# Substitutions in a nanobody designed against a DUF971 protein

The target was a bacterial DUF971 domain-containing protein.

Target sequence: MVTLPTGFELAPQARELILTWTDGEVTRHDYTELRRLCPCANCEIERDKVRQSMGLRIISGTRPHPAAPLLLKVEPVGRYALRFEWEDGHSAGIYPFAFLREHRLE

Starting nanobody, numbered sequentially along the chain: QVKLQESGGGLVQPGGSLRLSCASSVPIYTHFYNGWYRQAPGKQRELVAGIYMDGFTVYADSVKGRFTISRDDAKNTVFLQMNSLTTEDTAVYYCNAGIDRGGRVENYWGQGTQVTVSS

Here is the predicted structure of the unmutated complex.
């Protein structure tokens, strides 16, 4: 059975995206994790830079991580992914459905 | 307030046909997704057929080739044509819709209509 989204609701107070699927499952997704794991090219490049610097300690002057931006809009892309528009203006991420089902809150 | 109302259920002999209707209180073009689900006593609710706003359809393997989902925008109604029915198709059938509400899609359910396939 093909598993596709049938709904997407935003819970900004909890900072969660709630997806419903054709198989009846309901999945919850934390805005912070979704934004951190954005699969667009620019975000992947930034994650690679961080990984390459993991052998160096970050000492004094590191700012606390700010709260994730709000998720403003969810848009289906073909039959395979969702695109998110974020409060920080970022909208380039295309999140495959399989990725979303794997990266869910329990 | 969104309301979905199923109709067209009933008693039918094996091999027979039924056509279920799901009337929507809002224009069908606001529906991102429409689905028919069924639940037999003691079993989990399962997908029967779904249709997206672009016309893409999905079917459960058990009904493929026998059931057809369609929508009629002018009537604000989604249909499920059920042919070659068997006793295994006996269940309460529920209409589901994912409706676009300004950048999000919220799910709504009807109250269900009984389909009974019996000799």
């Amino acid at each position: 059975m093909v598993t596709l989204p049938t709904g997407f609701e935003l819970a900004p107070q909890a900072r969660e995206l709630i997806l419903t699927w054709t198989d009846g499952e309901v999945t919850r997704h934390d805005y912070t994790e979704l934004r951190r794991l954005c699969p667009c090219a620019n975000c992947e490049i930034e994650r690679d830079k961080v990984r390459q610097s993991m052998g160096l300690r970050i000492i004094s002057g590191t700012r606390p991580h700010p709260a994730a931006p709000l998720l403003l809009k969810v848009e289906p892309v073909g039959r395979y992914a969702l695109r998110f528009e974020w409060e920080d203006g970022h909208s380039a991420g295309i999140y495959p459905f399989a990725f979303l089902r794997e990266h869910r809150l329990e | 307030q969104v309301k979905l109302q199923e109709s067209g259920g009933g008693l039918v002999q094996p091999g027979g046909s039924l056509r279920l209707s799901c009337a929507s209180s809002v224009p069908i073009y606001t529906h991102f997704y429409n689905g028919w689900y069924r639940q037999a006593p003691g079993k989990q609710r399962e997908l029967v057929a779904g249709i997206y706003m672009d016309g893409f359809t999905v079917y459960a393997d058990s009904v493929k080739g026998r059931f057809t989902i369609s929508r009629d925008d002018a009537k604000n109604t989604v249909f499920l044509q059920m042919n070659s029915l068997t006793t295994e198709d006996t269940a309460v059938y529920y209409c589901n819709a994912g409706i676009d509400r300004g950048g999000r899609v919220e799910n709504y359910w009807g109250q269900g209509t009984q389909v009974t396939v019996s000799s």

All structures and binding outcomes here were predicted by computer, and none was measured.

## Y33Q/E106R

The first mutant changed two binder residues. Y33, in CDR1, lay against target T6 and T22, while E106, in CDR3, touched the like-charged target E9.

Think of Y33Q/E106R as a predicted downgrade to binding. The mutant could not be placed reliably on the target, and the starting design remained the parent sequence. Arginine opposite a glutamate looks attractive on paper, but the pair of substitutions did not pay off, and their separate effects were unknown.

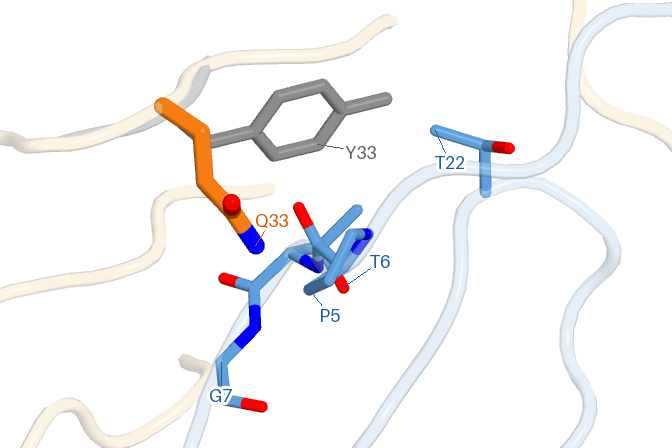
Y33Q laid onto the parent's pose near target P5, T6, G7 and T22, with the old side chain gray, the new one orange and target residues blue. Throughout, dashed lines are the polar contacts of just the one model drawn; the text goes by what most predictions agree on, which may be fewer bonds.

## F32Y/Y52P

Binder F32, in CDR1, rested against target T6, F8 and P76. Binder Y52, in CDR2, touched target L4 and hydrogen-bonded to the backbone of P5.

By the model's reckoning, this mutant was a far weaker binder than the parent sequence, with no dependable binding geometry. Proline lacks tyrosine's aromatic ring and hydroxyl and restricts the backbone, while the hydroxyl added at position 32 may have been awkward among nonpolar neighbors. Either could have contributed.

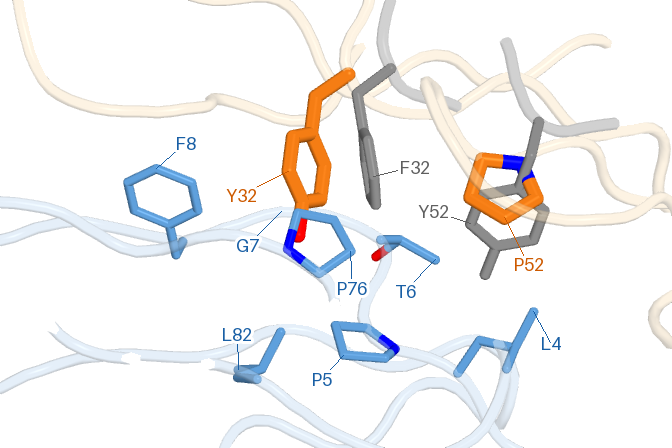
F32Y/Y52P with target L4, P5, T6, G7, F8, P76 and L82.

## Y52L/G98L

This mutant placed leucine at binder Y52, the partner of target L4 and P5, and at binder G98, a CDR3 residue that only grazed target T6.

After Y52L/G98L, the binder showed a large predicted loss in affinity, and its position on the target became uncertain. A leucine side chain cannot form a hydrogen bond, and replacing glycine adds bulk where there may have been no room. The two explanations could not be separated.

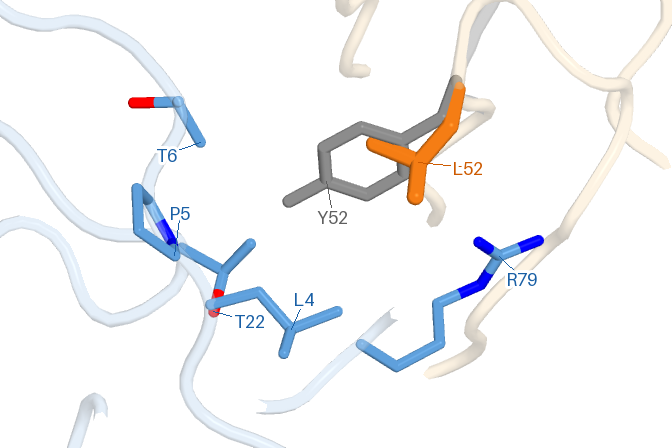
Y52L laid onto the parent's pose near target L4, P5, T6, T22 and R79.

## V105M

Binder V105, in CDR3, sat against target G7 and F8 and shared a backbone hydrogen bond with F8, part of a target strand.

In predicted binding, V105M greatly underperformed the parent sequence, and no trustworthy complex emerged. Methionine retains the same backbone groups, so the side chain was the likely difficulty. Short, β-branched valine favors the extended shape needed to pair with a strand, and it may have fitted a space that the longer methionine could not.

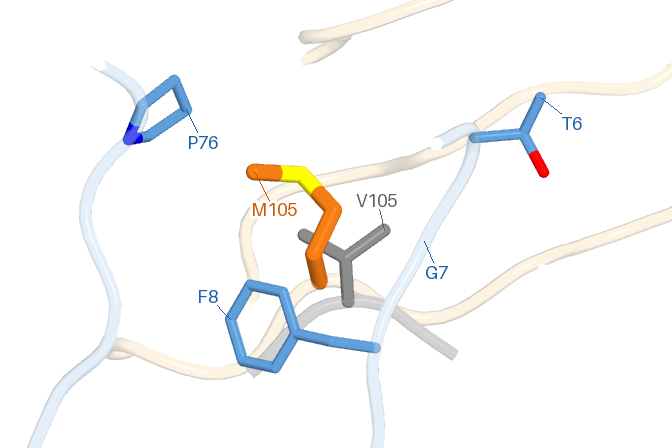
V105M with target T6, G7, F8 and P76.

## F32K

Lysine replaced binder F32, whose ring lay against target T6, F8 and P76.

The computed verdict on F32K was much weaker binding than the parent sequence, without a settled orientation on the target. The substitution removed a flat hydrophobic surface and brought a positive charge to a largely nonpolar patch, which probably offered little compensation for burying it.

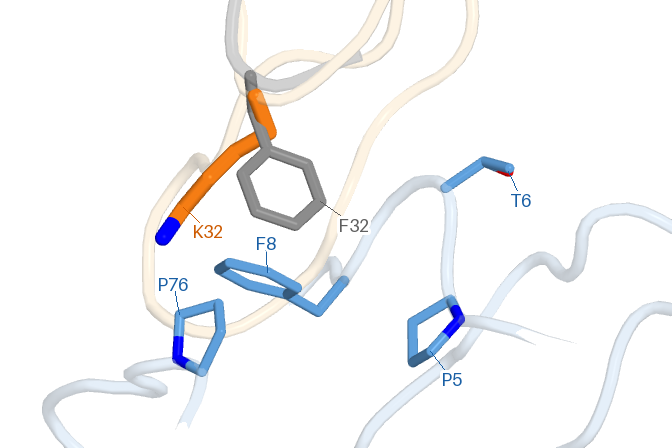
F32K laid onto the parent's pose near target P5, T6, F8 and P76.

## F56L

Binder F56, in CDR2, made contact with target L4 and R79. Leucine offered a smaller, nonaromatic side chain that was still hydrophobic.

In the F56L mutant, the predicted strength of the interaction was roughly preserved. L56 lay against target Y80 instead, while binder Y52 gained contact with target P5 and F97, and binder D54 with target P76. This region seemed able to rearrange around a different hydrophobic residue, but the parent sequence was retained.

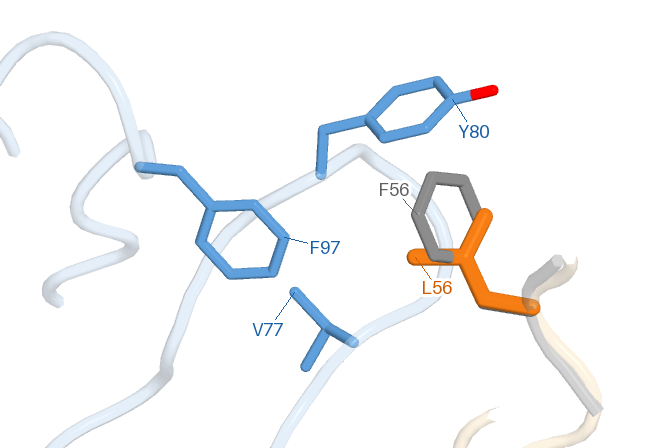
F56L with target V77, Y80 and F97, the old binder laid onto the new pose.

## N107D

Binder N107, in CDR3, hydrogen-bonded to target T20 and to the backbone of target T6. Aspartate has almost the same shape but carries a negative charge.

Think of N107D as a large downgrade to predicted binding. The model found no convincing placement for it. Asparagine's amide can both donate and accept hydrogen bonds, whereas a carboxylate only accepts, so the site probably needed a donor or disfavored the charge.

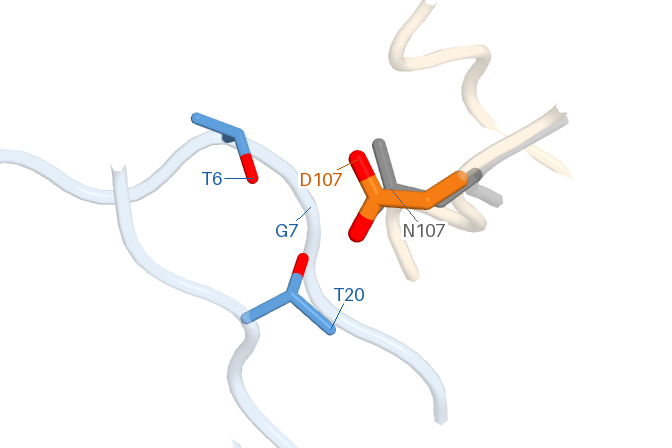
N107D laid onto the parent's pose near target T6, G7 and T20.

## V58P/N107Q

Binder V58, in CDR2, merely brushed target L4. Its substitution was paired with a longer amide at binder N107, the hydrogen-bond partner of target T6 and T20.

The model rated V58P/N107Q a stronger binder, and it became the parent sequence. P58 nestled against target L4 and Y80. Q107 kept the earlier hydrogen bonds, added one to the T6 side chain and pressed against that residue.

Elsewhere, binder D54 touched target P76 and hydrogen-bonded to the G78 backbone, binder F56 reached target Y80, and binder Y52 lost contact with target L4. Both proline's packing and glutamine's longer reach were plausible contributors, but neither was tested alone.

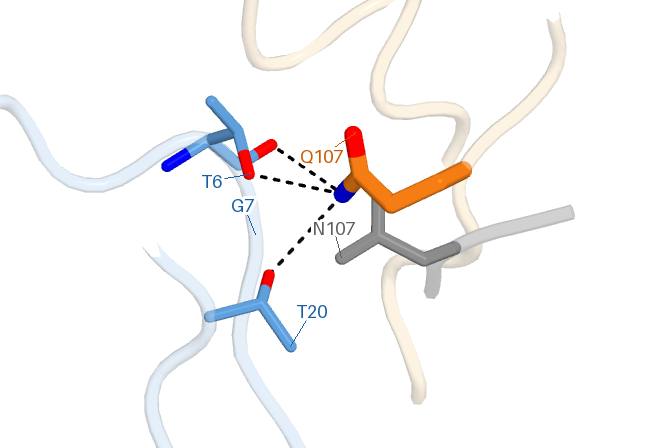
N107Q with target T6, G7 and T20.

## M53L

Binder M53, in CDR2, lay against target P76 in the new parent sequence.

After M53L, predicted affinity fell below that of the parent sequence. L53 made no consistent contact with the target. Although both residues are hydrophobic, the longer, unbranched methionine was probably better able to reach the proline ring.

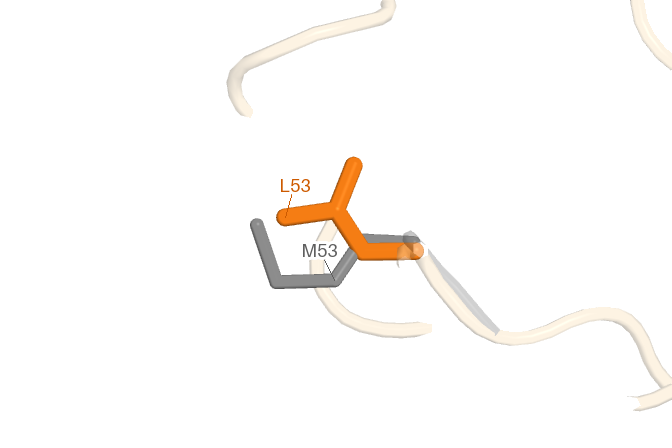
M53L with the old binder laid onto the new pose and no target residue near enough to be drawn.

## G103Y

Binder G103, in CDR3, had only glancing contact with target E9 and L10.

The G103Y mutant outperformed the parent sequence in predicted binding and took its place. Y103 leaned on target L10 and formed a backbone-to-backbone hydrogen bond with it, although binder P58 lost contact with target Y80. Replacing flexible glycine may have steadied CDR3 along the target strand, extending the pairing already made by binder V105.

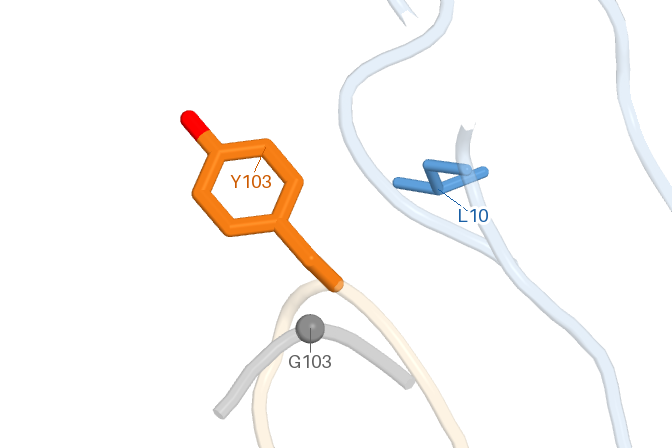
G103Y with target L10.

## F32W

Binder F32 now touched target T6, G7, F8 and P76. Tryptophan offered a larger ring system with an NH group.

For F32W, the prediction was improved binding, and the mutant became the parent sequence. W32 kept those contacts, extended to target P5 and L82, and hydrogen-bonded to the backbone of target V74. Binder L47, in the framework, also gained contact with target L4, and binder P58 regained target Y80. The indole probably filled the hydrophobic site more completely while anchoring itself through its NH.

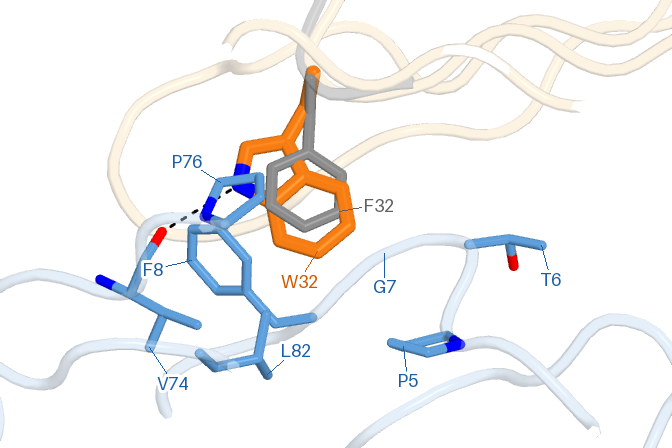
F32W with target P5, T6, G7, F8, V74, P76 and L82.

## W32F/Y33F

This mutant returned binder W32, which spanned target P5 through F8, P76 and L82, to phenylalanine. It also removed the hydroxyl from binder Y33, which touched target T6.

In the W32F/Y33F mutant, the modelled interaction was weakened. Both phenylalanines touched only target T6, and the hydrogen bond to target V74 disappeared. Binder Y52 shifted from target P76 and F97 to L4, and binder D54 gained a salt bridge with target R79. Given the preceding mutant, losing tryptophan was the likelier cause, though Y33F may have contributed.

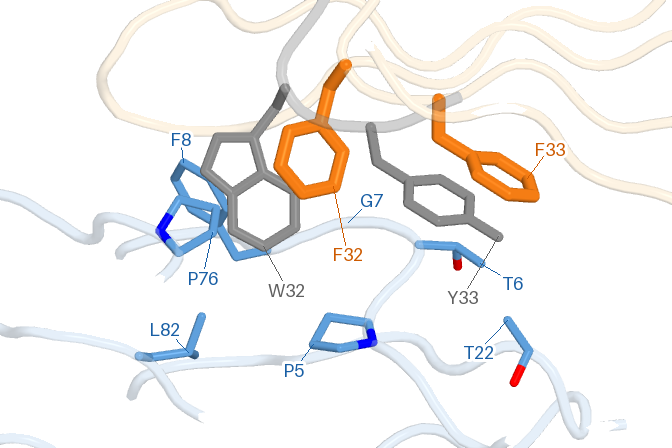
W32F/Y33F with target P5, T6, G7, F8, T22, P76 and L82.

## Y52F/F56E

Binder Y52 hydrogen-bonded to the target P5 backbone and touched P76 and F97. Binder F56 rested on target R79 and Y80.

Think of Y52F/F56E as a step down in predicted binding. E56 touched target L4 and formed a salt bridge with R79, while F52 lay against target L4, P5, T6 and T22 without its former hydrogen bond. Binder W32 also lost contact with target G7 and exchanged its hydrogen bond to the V74 backbone for one to P5. The salt bridge apparently could not offset these changes, although neither substitution could be blamed alone.

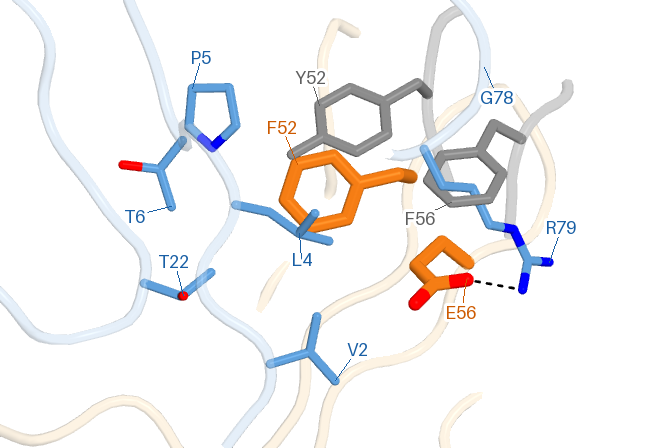
Y52F/F56E with target V2, L4, P5, T6, T22, G78 and R79.

## W32I

Isoleucine replaced binder W32, which covered the patch around target F8, P76 and L82 and hydrogen-bonded to V74.

By the model's reckoning, W32I bound far more weakly than the parent sequence, and its docking was unreliable. Hydrophobicity alone seemed insufficient here, since isoleucine has neither the broad face of an aromatic ring nor a side-chain donor.

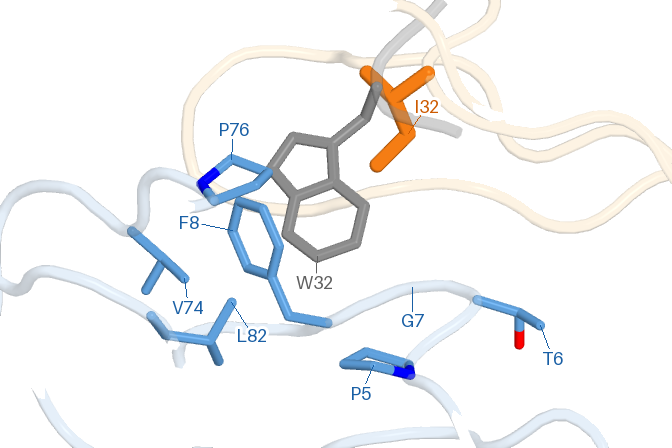
W32I with target P5, T6, G7, F8, V74, P76 and L82.

## Y59F

Binder Y59, in CDR2, made only marginal contact with target M1.

After Y59F, predicted affinity was about level with the parent sequence, which was kept. F59 likewise just skimmed target M1, suggesting that the hydroxyl contributed little at this edge of the interface.

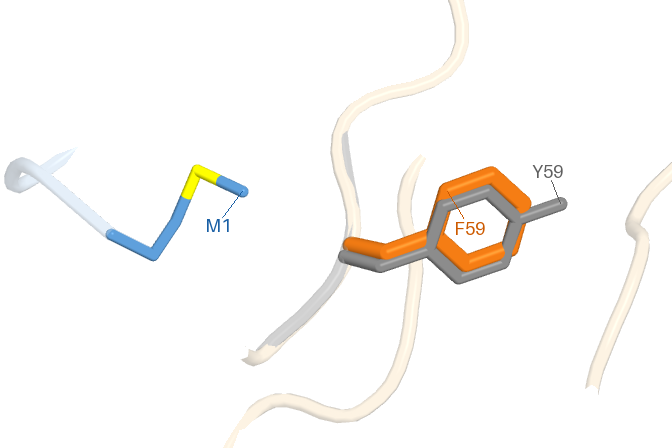
Y59F with target M1.

## W32Q

Glutamine replaced binder W32, which lay against target P5 through F8, P76 and L82 and hydrogen-bonded to the V74 backbone.

The predicted binding of W32Q fell far short of the parent sequence, and no well-defined complex was obtained. Glutamine can donate a hydrogen bond, whereas the tolerated phenylalanine cannot. Aromatic surface therefore appeared to be the main requirement, with the hydrogen bond a possible bonus.

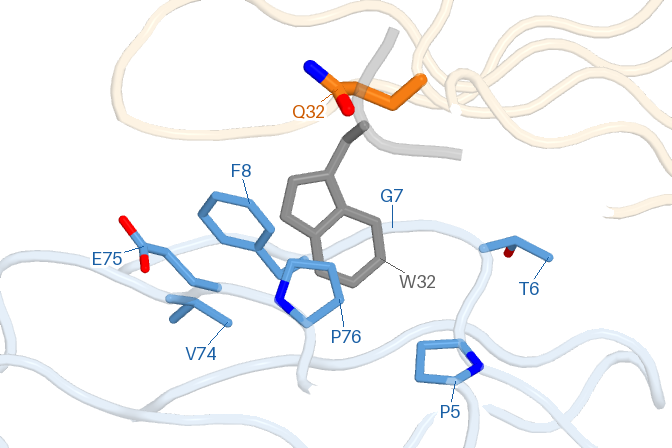
W32Q with target P5, T6, G7, F8, V74, E75 and P76.

## W32F/G98W

This mutant took tryptophan away from binder position 32, beside target F8 and P76, and introduced it at binder G98, which scarcely met target T6.

The computed call for W32F/G98W was greatly weakened binding, with no credible arrangement on the target. Earlier designs with F32 had docked, so crowding by W98 may have compounded the loss of W32. That would agree with Y52L/G98L, although position 98 was never changed alone.

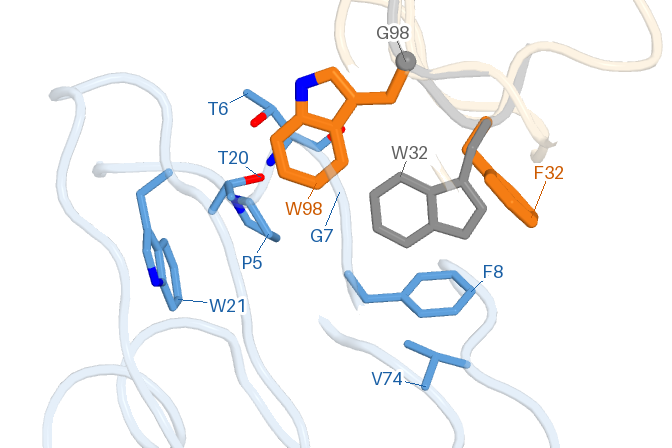
W32F/G98W laid onto the parent's pose near target P5, T6, G7, F8, T20, W21 and V74.

## Y33V

Binder Y33, which lay against target T6, was replaced by the much smaller valine.

In the Y33V mutant, predicted binding was essentially preserved, and the parent sequence stayed. V33 only grazed target T6. Binder D54 gained a hydrogen bond to the target V77 backbone, while binder L47 lost target L4 and T22, and binder Y52 lost target F97. The ring at position 33 thus seemed dispensable in this background.

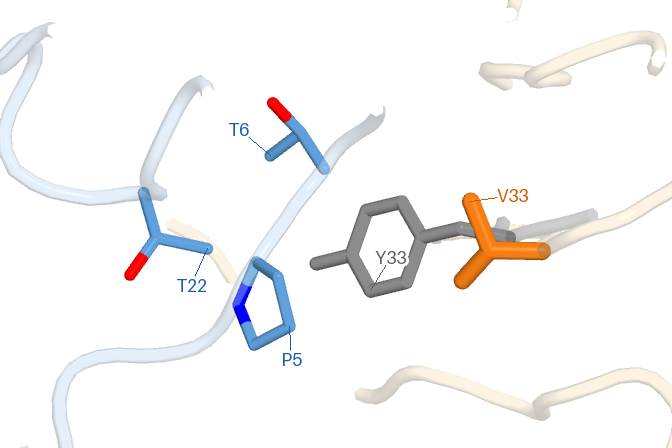
Y33V with target P5, T6 and T22.

## The best design and what the target favored

The best design carried F32W/V58P/G103Y/N107Q. It was predicted to bind far better than the starting nanobody, and its interface was modelled with confidence.

Final sequence: QVKLQESGGGLVQPGGSLRLSCASSVPIYTHWYNGWYRQAPGKQRELVAGIYMDGFTPYADSVKGRFTISRDDAKNTVFLQMNSLTTEDTAVYYCNAGIDRGYRVEQYWGQGTQVTVSS

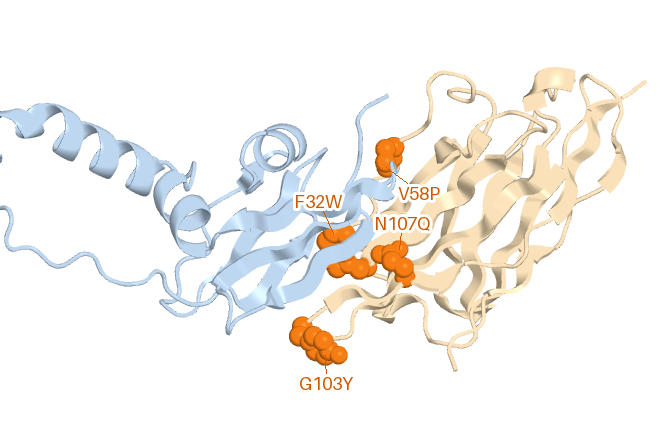
The final complex, with the target pale blue, the binder pale orange and side chains that differ from the start shown as orange spheres.

The predictions favored a large aromatic residue at binder position 32, covering target P5 through F8, P76 and L82. Tryptophan did best and also hydrogen-bonded to the V74 backbone. Phenylalanine was workable, whereas lysine, isoleucine and glutamine were strongly disfavored.

In CDR3, they favored backbone pairing with the target strand, through binder Y103 to target L10 and compact binder V105 to target F8. Binder position 107 suited a neutral amide able to hydrogen-bond to target T6.

In CDR2, the favored binder residues were Y52 at the target P5 backbone, M53 against target P76, D54 at the target G78 backbone, a hydrophobic residue at 56 near target Y80, and P58 against target L4 and Y80. Binder L47 added framework contact with target M1, L4 and T22. The evidence for Y52 and P58 came from paired substitutions, and D54 and L47 were never varied. Binder positions 33 and 59 tolerated valine and phenylalanine, respectively.

The predictions argued against methionine at binder position 105, aspartate at 107, leucine at 53 and, less certainly, bulk at 98. Neither mutant that placed an opposite charge near target E9 or R79 improved predicted binding, though each carried a second substitution. Overall, the model favored well-fitted hydrophobic side chains supported by hydrogen bonds to the target's backbone.